A proline in a loop, with an isoleucine beside it, marks this site on an HTH cro/C1-type domain-containing protein from Streptomycetaceae. The pair belongs to a small nonpolar patch flanked by arginines and acidic residues.

The target sequence, possibly a single domain of the protein, is: MDDLSQLLQQTMRRRHLTPQAVADKTGIRTPRIRAFAEDGAEGPIRPTEEELSELAGALALPLQAVKAAARPKVTATAP

The starting design, a 67-residue minibinder, is: SMRERLIERYYRMALEYIRENGLRVNDKILRQIRQGVRDFVEDVDPRNERGVRIVVAWIVETVLRRQ

Predicted starting complex, target first:
């Protein structure tokens, strides 16, 4: 499963980054980072295109991978 | 301040949501909901009343889910 919440959690764990540290690197508020890590793009707190670009840079992830992970999962490719 | 007034407004909306949906809460949960409102007050346009209601409901449900 490649949704945004899983991508963010795995990367933050691998790189030992807290939500606060990601917020500091991106300029995104810490509660928003935490919401993205918990709910990805499925809740009402959604990353903007600019925030996805900042996250990609801060986490050293390909922008297209971050964008793909942020797309709603409307088709059933369930794990 | 305007920020504190919005926080109080959204918290009252959260209490209304709880009542309308018959949700079970205690003082600990209510404090967490108020903190959630404080955390997200800047993330919703107060002029977008539908958006505010959606975020407030989401805050309540997220706190309950974490119990």
């Amino acid at each position: 499963m490649d949704d945004l919440s899983q991508l963010l959690q795995q990367t933050m764990r691998r790189r030992h980054l807290t939500p606060q540290a990601v917020a500091d690197k991106t300029g995104i508020r810490t509660p928003r980072i935490r919401a993205f890590a918990e709910d990805g793009a499925e809740g009402p707190i959604r990353p903007t295109e600019e925030e996805l670009s900042e996250l990609a840079g801060a986490l050293a992830l390909p922008l297209q991978a971050v964008k793909a992970a942020a797309r709603p999962k409307v088709t059933a490719t369930a794990p | 301040s305007m920020r504190e007034r919005l926080i109080e407004r959204y918290y009252r909306m959260a209490l209304e949501y709880i009542r309308e949906n018959g949700l079970r809460v205690n003082d600990k949960i209510l404090r967490q909901i108020r903190q959630g409102v404080r955390d997200f007050v800047e993330d919703v346009d107060p002029r977008n009343e539908r958006g505010v209601r959606i975020v407030v409901a989401w805050i309540v449900e997220t706190v309950l889910r974490r119990q």

Every structure here is computed, and every statement about binding is inferred from those models, with nothing measured.

The binder's second helix presents Asp39, Phe40 and Asp43, the last forming salt bridges with target Arg29 and Arg32. Its third helix sets Ile54, Val55 and Trp58 against that loop proline, target Pro44, while binder Arg65 and Arg66 pair with target Asp39 and Glu38, respectively. Note that each chain has an Asp39. Substitutions always refer to the binder and are made on the best design so far.

The first design is p.Thr62Ile/p.Arg66Gly, in the third helix, where Thr62 grazes target Glu38 and Arg66 forms a salt bridge with it. The result is a large predicted loss. The binder can no longer be placed reliably, perhaps because glycine removes a charge pair and loosens the helix, though isoleucine may contribute.

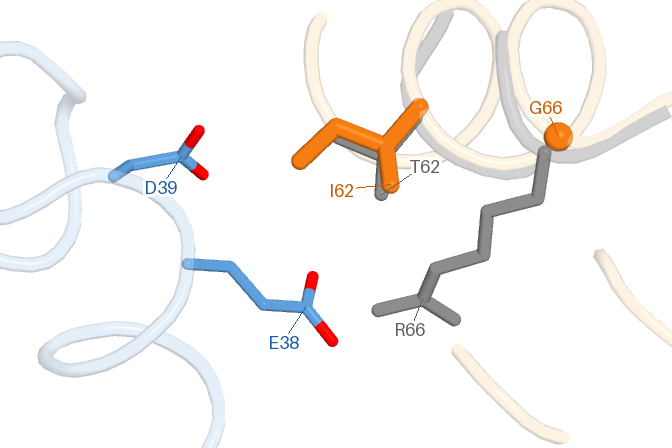
The p.Thr62Ile/p.Arg66Gly variant is laid onto the earlier pose, with old side chains gray, new ones orange, and target Glu38 and Asp39 blue. Throughout, dashed lines are the polar contacts of just the one model drawn; only those that persist from model to model count as bonds in the text.

Next, p.Asp39Gly/p.Val55Ile alters both contacting helices. Binder Asp39 has a backbone hydrogen bond to target Arg29 and rests on target Pro31, while Val55 lies against target Pro44. A large predicted loss follows, with no dependable pose. Either glycine's flexibility or isoleucine's extra bulk could be responsible.

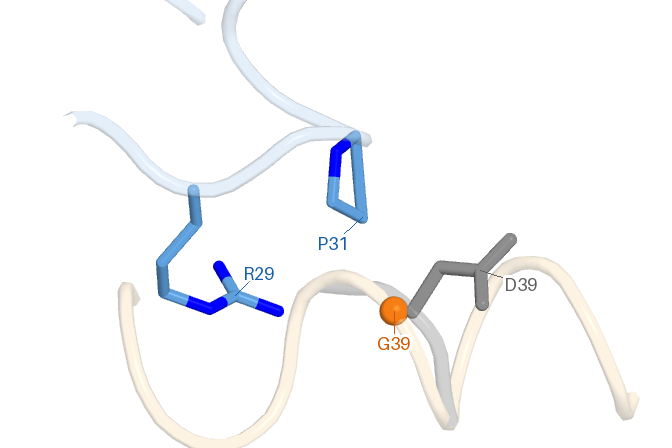
Here p.Asp39Gly is overlaid on the earlier pose beside target Arg29 and Pro31.

With p.Asp39Val, only the aspartate beside target Arg29 and Pro31 changes. This too brings a large predicted loss and leaves the docking uncertain. Valine is uncharged and branches close to the backbone, so it may suit neither the helix nor the nearby target arginines.

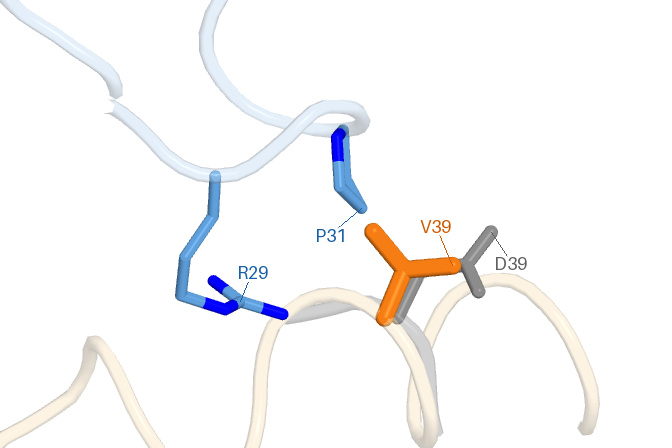
Target Arg29 and Pro31 accompany p.Asp39Val, placed on the earlier pose.

The substitution p.Val55Leu lengthens a third-helix side chain that meets target Pro44. It gives a predicted loss, and no trustworthy arrangement emerges. Since both residues are nonpolar, shape is the likelier problem.

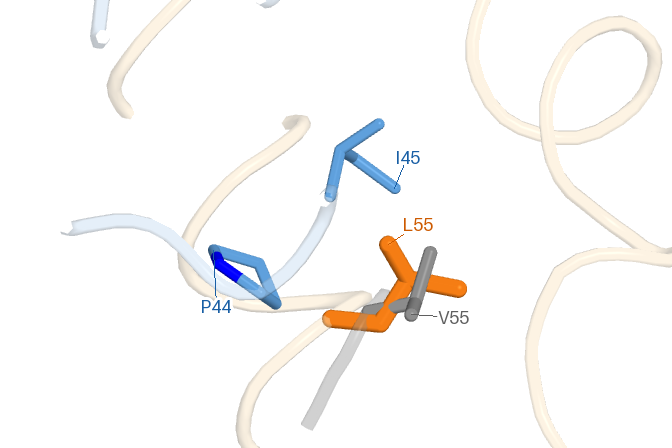
This view shows p.Val55Leu with target Pro44 and Ile45.

One position earlier, p.Ile54Phe replaces another residue resting on target Pro44. The outcome is again a predicted loss. Aromatic rings often stack well on proline, but this one may not fit; the pose is too uncertain to tell.

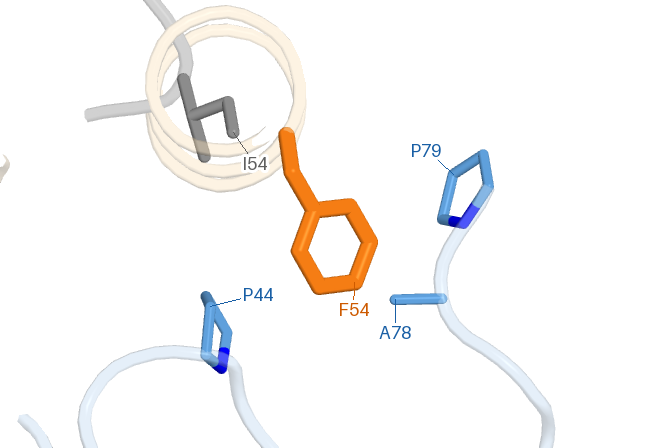
The p.Ile54Phe substitution appears with target Pro44, Ala78 and Pro79.

In the second helix, p.Phe40Leu exchanges the ring that lies across target Pro31, Ala35 and Ile45. The predicted loss is large, and the complex lacks a reliable geometry. Leucine keeps the nonpolar character but probably cannot cover the patch as a broad, flat ring does.

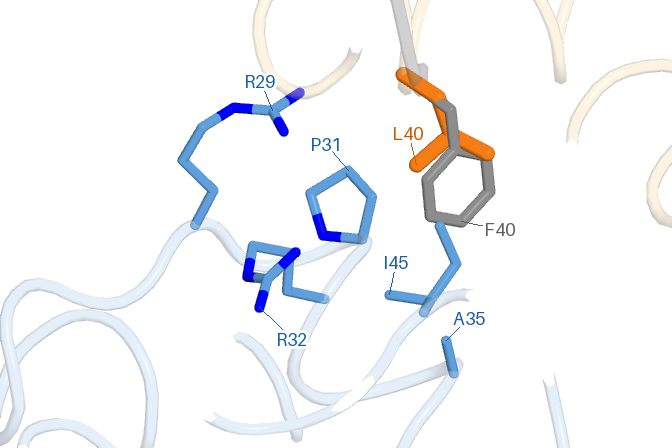
Set on the earlier pose, p.Phe40Leu is seen near target Pro31, Ala35 and Ile45.

The design p.Asp39Asn/p.Trp58Phe/p.Arg66Thr changes the aspartate by target Arg29 and Pro31, the arginine paired with target Glu38, and Trp58. That tryptophan covers target Ala35, Pro44 and Ile45 and hydrogen-bonds to target Asp39. Together they produce a large predicted loss, without a credible pose. Phenylalanine lacks tryptophan's hydrogen-bond donor, but two charges vanish as well, so the cause is unresolved.

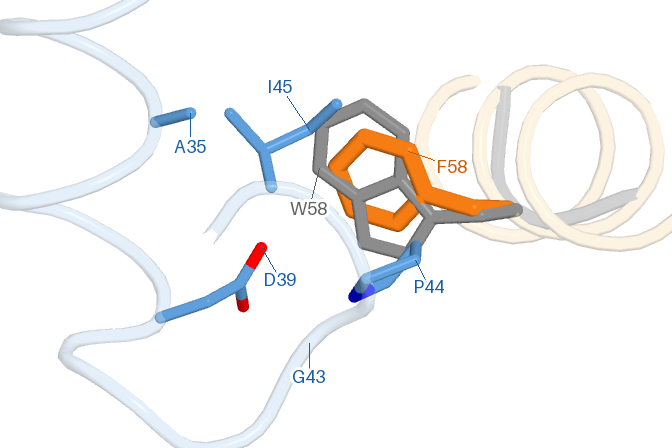
An overlay on the earlier pose shows p.Trp58Phe with target Ala35, Asp39, Pro44 and Ile45.

In p.Phe40Asn/p.Val55Asn/p.Trp58Leu, the residues replaced jointly cover target Pro31, Ala35, Pro44 and Ile45. This is another large predicted loss, and the binder finds no definite position. Two polar amides and a smaller leucine plausibly leave too little nonpolar surface to match the patch.

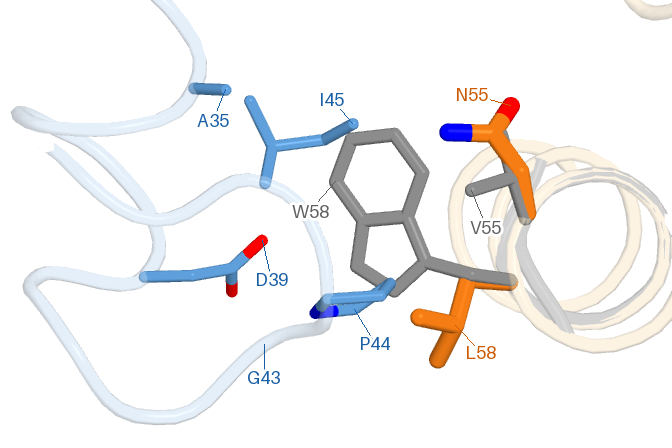
Both p.Val55Asn and p.Trp58Leu are mapped onto the earlier pose near target Ala35, Asp39, Pro44 and Ile45.

The pair p.Phe40Met/p.Arg66Gln replaces the ring over target Pro31, Ala35 and Ile45 and the salt-bridge partner of target Glu38. A large predicted loss results, so the starting design is still the best so far. Placement is again unreliable; flexible methionine may stand in poorly for a ring, and neutral glutamine for a charge.

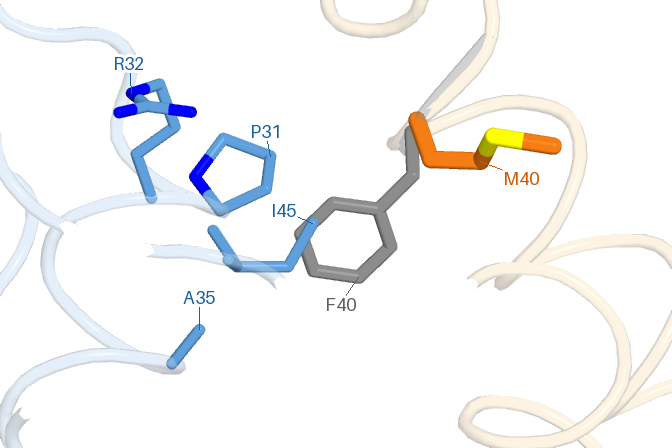
Target Pro31, Arg32, Ala35 and Ile45 are drawn with p.Phe40Met on the earlier pose.

With p.Glu42Gln, a second-helix acid that only brushes target Arg29 becomes an amide. It yields a predicted gain and is carried forward. Gln42 now lies against Arg29. Removing a negative charge near arginine might seem unhelpful, but the glutamate makes no salt bridge there, and the amide may simply settle closer.

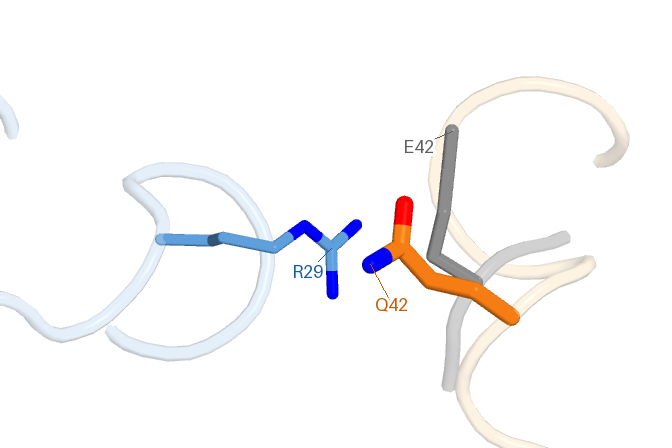
The p.Glu42Gln substitution is shown beside target Arg29.

On this background, p.Val55Leu is tried again, with Val55 now touching both target Pro44 and Ile45. This time the predicted loss is large. Leu55 keeps the Ile45 contact but gives up Pro44, suggesting that compact valine fits this loop more closely.

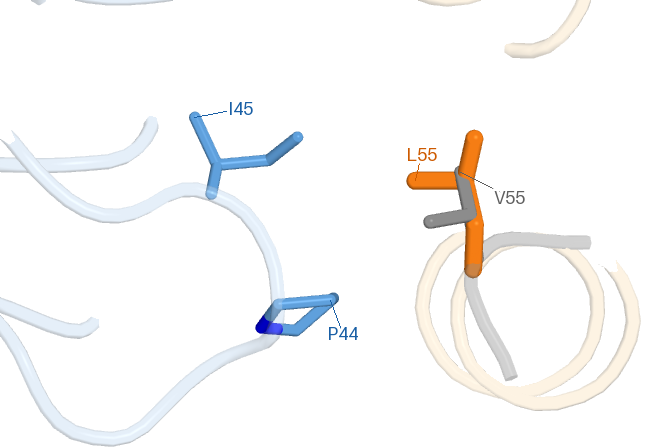
Target Pro44 and Ile45 are pictured with p.Val55Leu.

The design p.Asn48Asp/p.Gly51Met changes a loop residue and a third-helix glycine, neither in regular contact with the target. The result is a predicted gain, and both substitutions stay. Asp48 still has no consistent partner, and Met51 merely skims target Pro44, so contacts explain little. Replacing glycine may steady the helix, but the two effects cannot be separated.

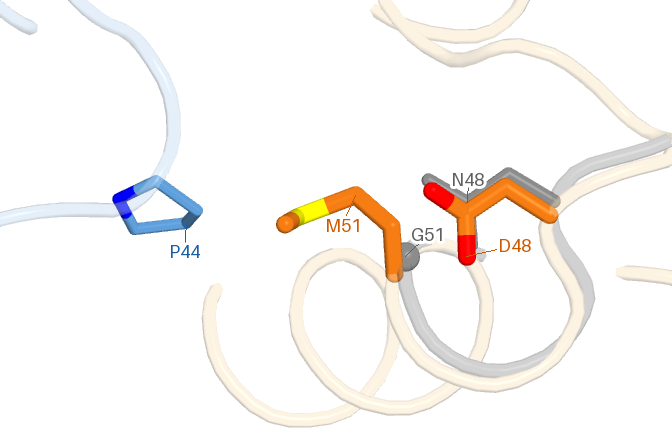
This close-up shows p.Asn48Asp/p.Gly51Met and target Pro44.

Next comes p.Arg24Glu/p.Phe40Tyr/p.Thr62Arg. Binder Arg24 sits in a loop without lasting target contact, Phe40 covers target Pro31, Ala35 and Ile45, and Thr62 lightly touches target Glu38 and Asp39. A predicted gain makes this the best design so far, with all three retained. Tyr40 preserves the ring's packing and adds a hydrogen bond to the backbone of target Pro31, while Arg62 forms a salt bridge with target Glu38. Glu24 acquires no partner. Either new interaction could help, but neither is tested alone.

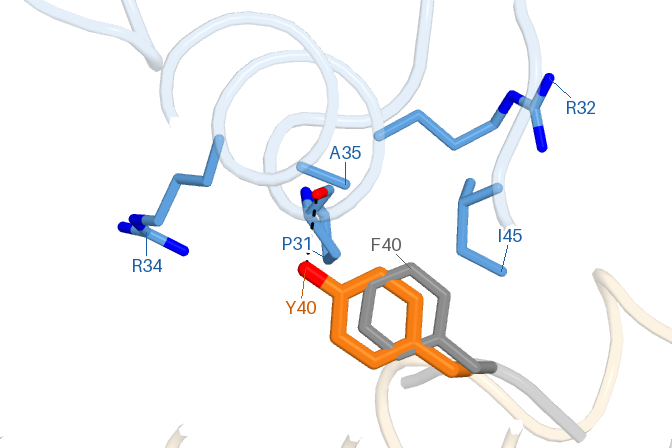
The p.Phe40Tyr substitution is drawn among target Pro31, Arg32, Ala35 and Ile45.

Then p.Arg62Tyr replaces the arginine newly paired with target Glu38. Predicted binding is essentially unchanged, and Arg62 is kept. Tyr62 leans on Glu38, while binder Arg65 gains packing and a salt bridge with that same glutamate, which may compensate for the missing charge.

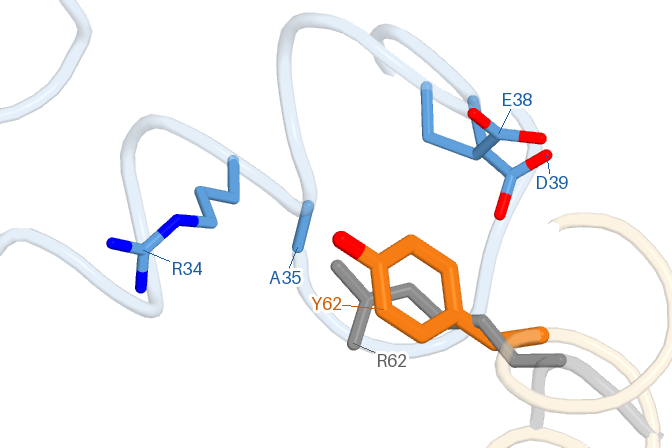
Here p.Arg62Tyr appears with target Arg34, Ala35, Glu38 and Asp39.

In p.Asp39Ser/p.Tyr40Phe, both old residues rest on target Pro31; the aspartate also bonds to target Arg29, and the tyrosine to the Pro31 backbone. The pair causes a large predicted loss. Ser39 retains the backbone hydrogen bond and packing, while Phe40 keeps its packing but loses its hydrogen bond. The missing tyrosine hydroxyl may matter, as may the lost negative charge near the target's arginines.

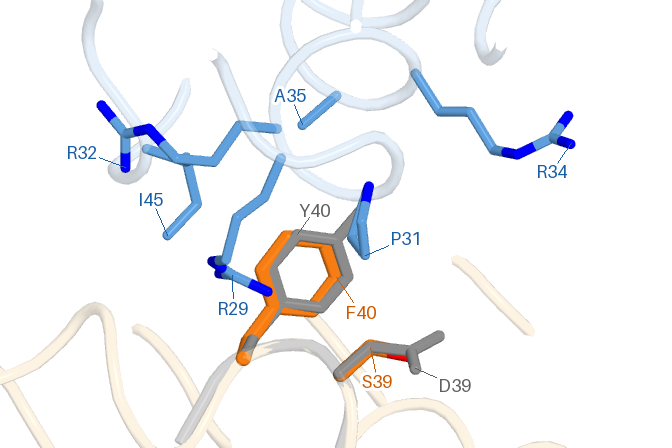
Target Arg29, Pro31, Ala35 and Ile45 are shown with p.Asp39Ser/p.Tyr40Phe.

The design p.Gln42Lys/p.Met51Asn/p.Ile54Lys changes the glutamine against target Arg29, along with the methionine that skims target Pro44 and the isoleucine that rests on it. It comes out as a predicted loss. Lys42 still meets Arg29, but Asn51 and Lys54 only graze Pro44. Like-charge repulsion at Arg29 and thinner nonpolar cover on the proline are both plausible causes.

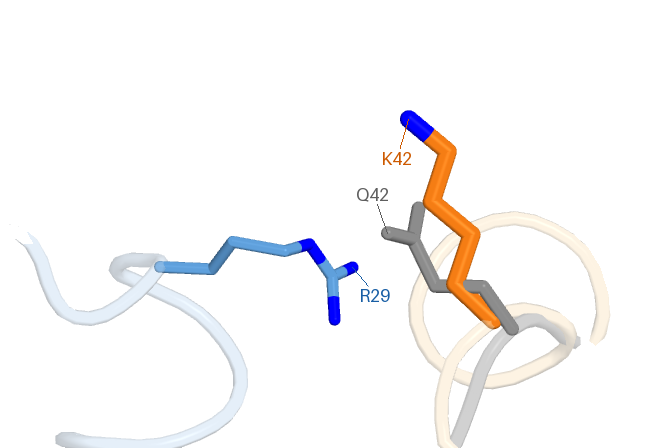
The p.Gln42Lys substitution is seen next to target Arg29.

With p.Tyr40Phe/p.Val55Pro/p.Arg66Lys, the changes fall on the tyrosine bonded to target Pro31, the valine on target Pro44 and Ile45, and an arginine paired with target Glu38. The predicted loss is large, and no convincing pose remains. Proline within a helix is a natural suspect because it breaks backbone hydrogen bonding, though the other substitutions may add to the damage.

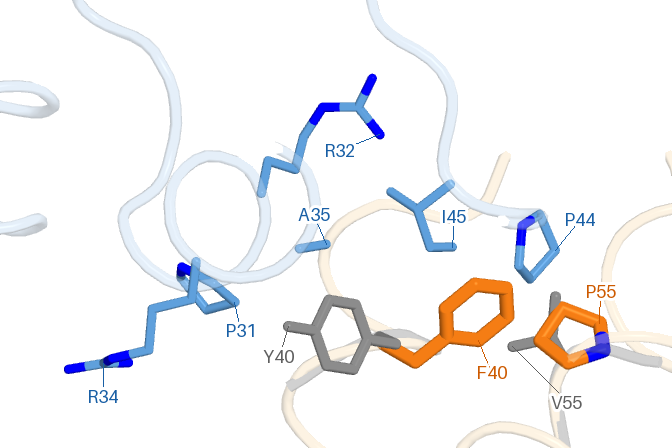
On the earlier pose, p.Tyr40Phe/p.Val55Pro is displayed with target Pro31, Ala35, Pro44 and Ile45.

The best design overall carries p.Arg24Glu/p.Phe40Tyr/p.Glu42Gln/p.Asn48Asp/p.Gly51Met/p.Thr62Arg. It shows a large predicted gain over the start, and its interface is modelled with confidence.

Its sequence is: SMRERLIERYYRMALEYIRENGLEVNDKILRQIRQGVRDYVQDVDPRDERMVRIVVAWIVERVLRRQ

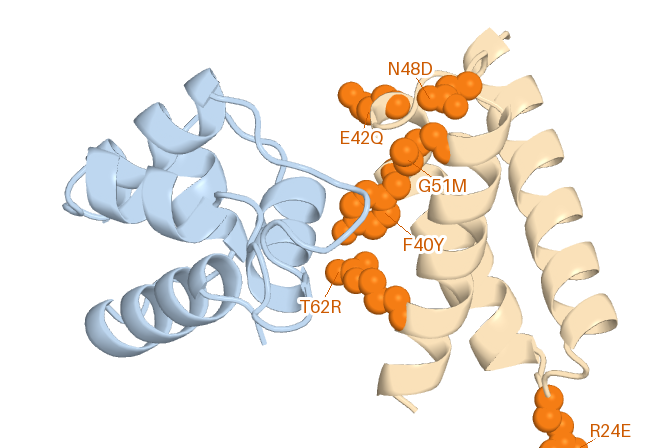
The whole final complex has the target in pale blue and the binder in pale orange, with side chains that differ from the start as orange spheres.

The predictions favor a closely fitted nonpolar center over target Pro31, Ala35, Pro44 and Ile45. That means an aromatic ring at binder position 40, with tyrosine offering an added hydrogen bond, and isoleucine at 54 and valine at 55 against the loop proline. Binder Trp58 spans the patch and bonds to target Asp39, although it is never changed alone.

Around that center, the favored binder matches the target's charges. Its Asp39 and its untested Asp43 face the side bearing target Arg29 and Arg32, accompanied by neutral Gln42. Its arginines at 62, 65 and 66 meet target Glu38 and Asp39, with tyrosine tolerated at 62.

Single substitutions argue against valine at binder position 39, leucine at 40 or 55, and phenylalanine at 54. Combined ones suggest, less firmly, avoiding polar residues over the nonpolar patch, lysine beside target Arg29, removal of binder Arg66, and new glycines or prolines in the contacting helices.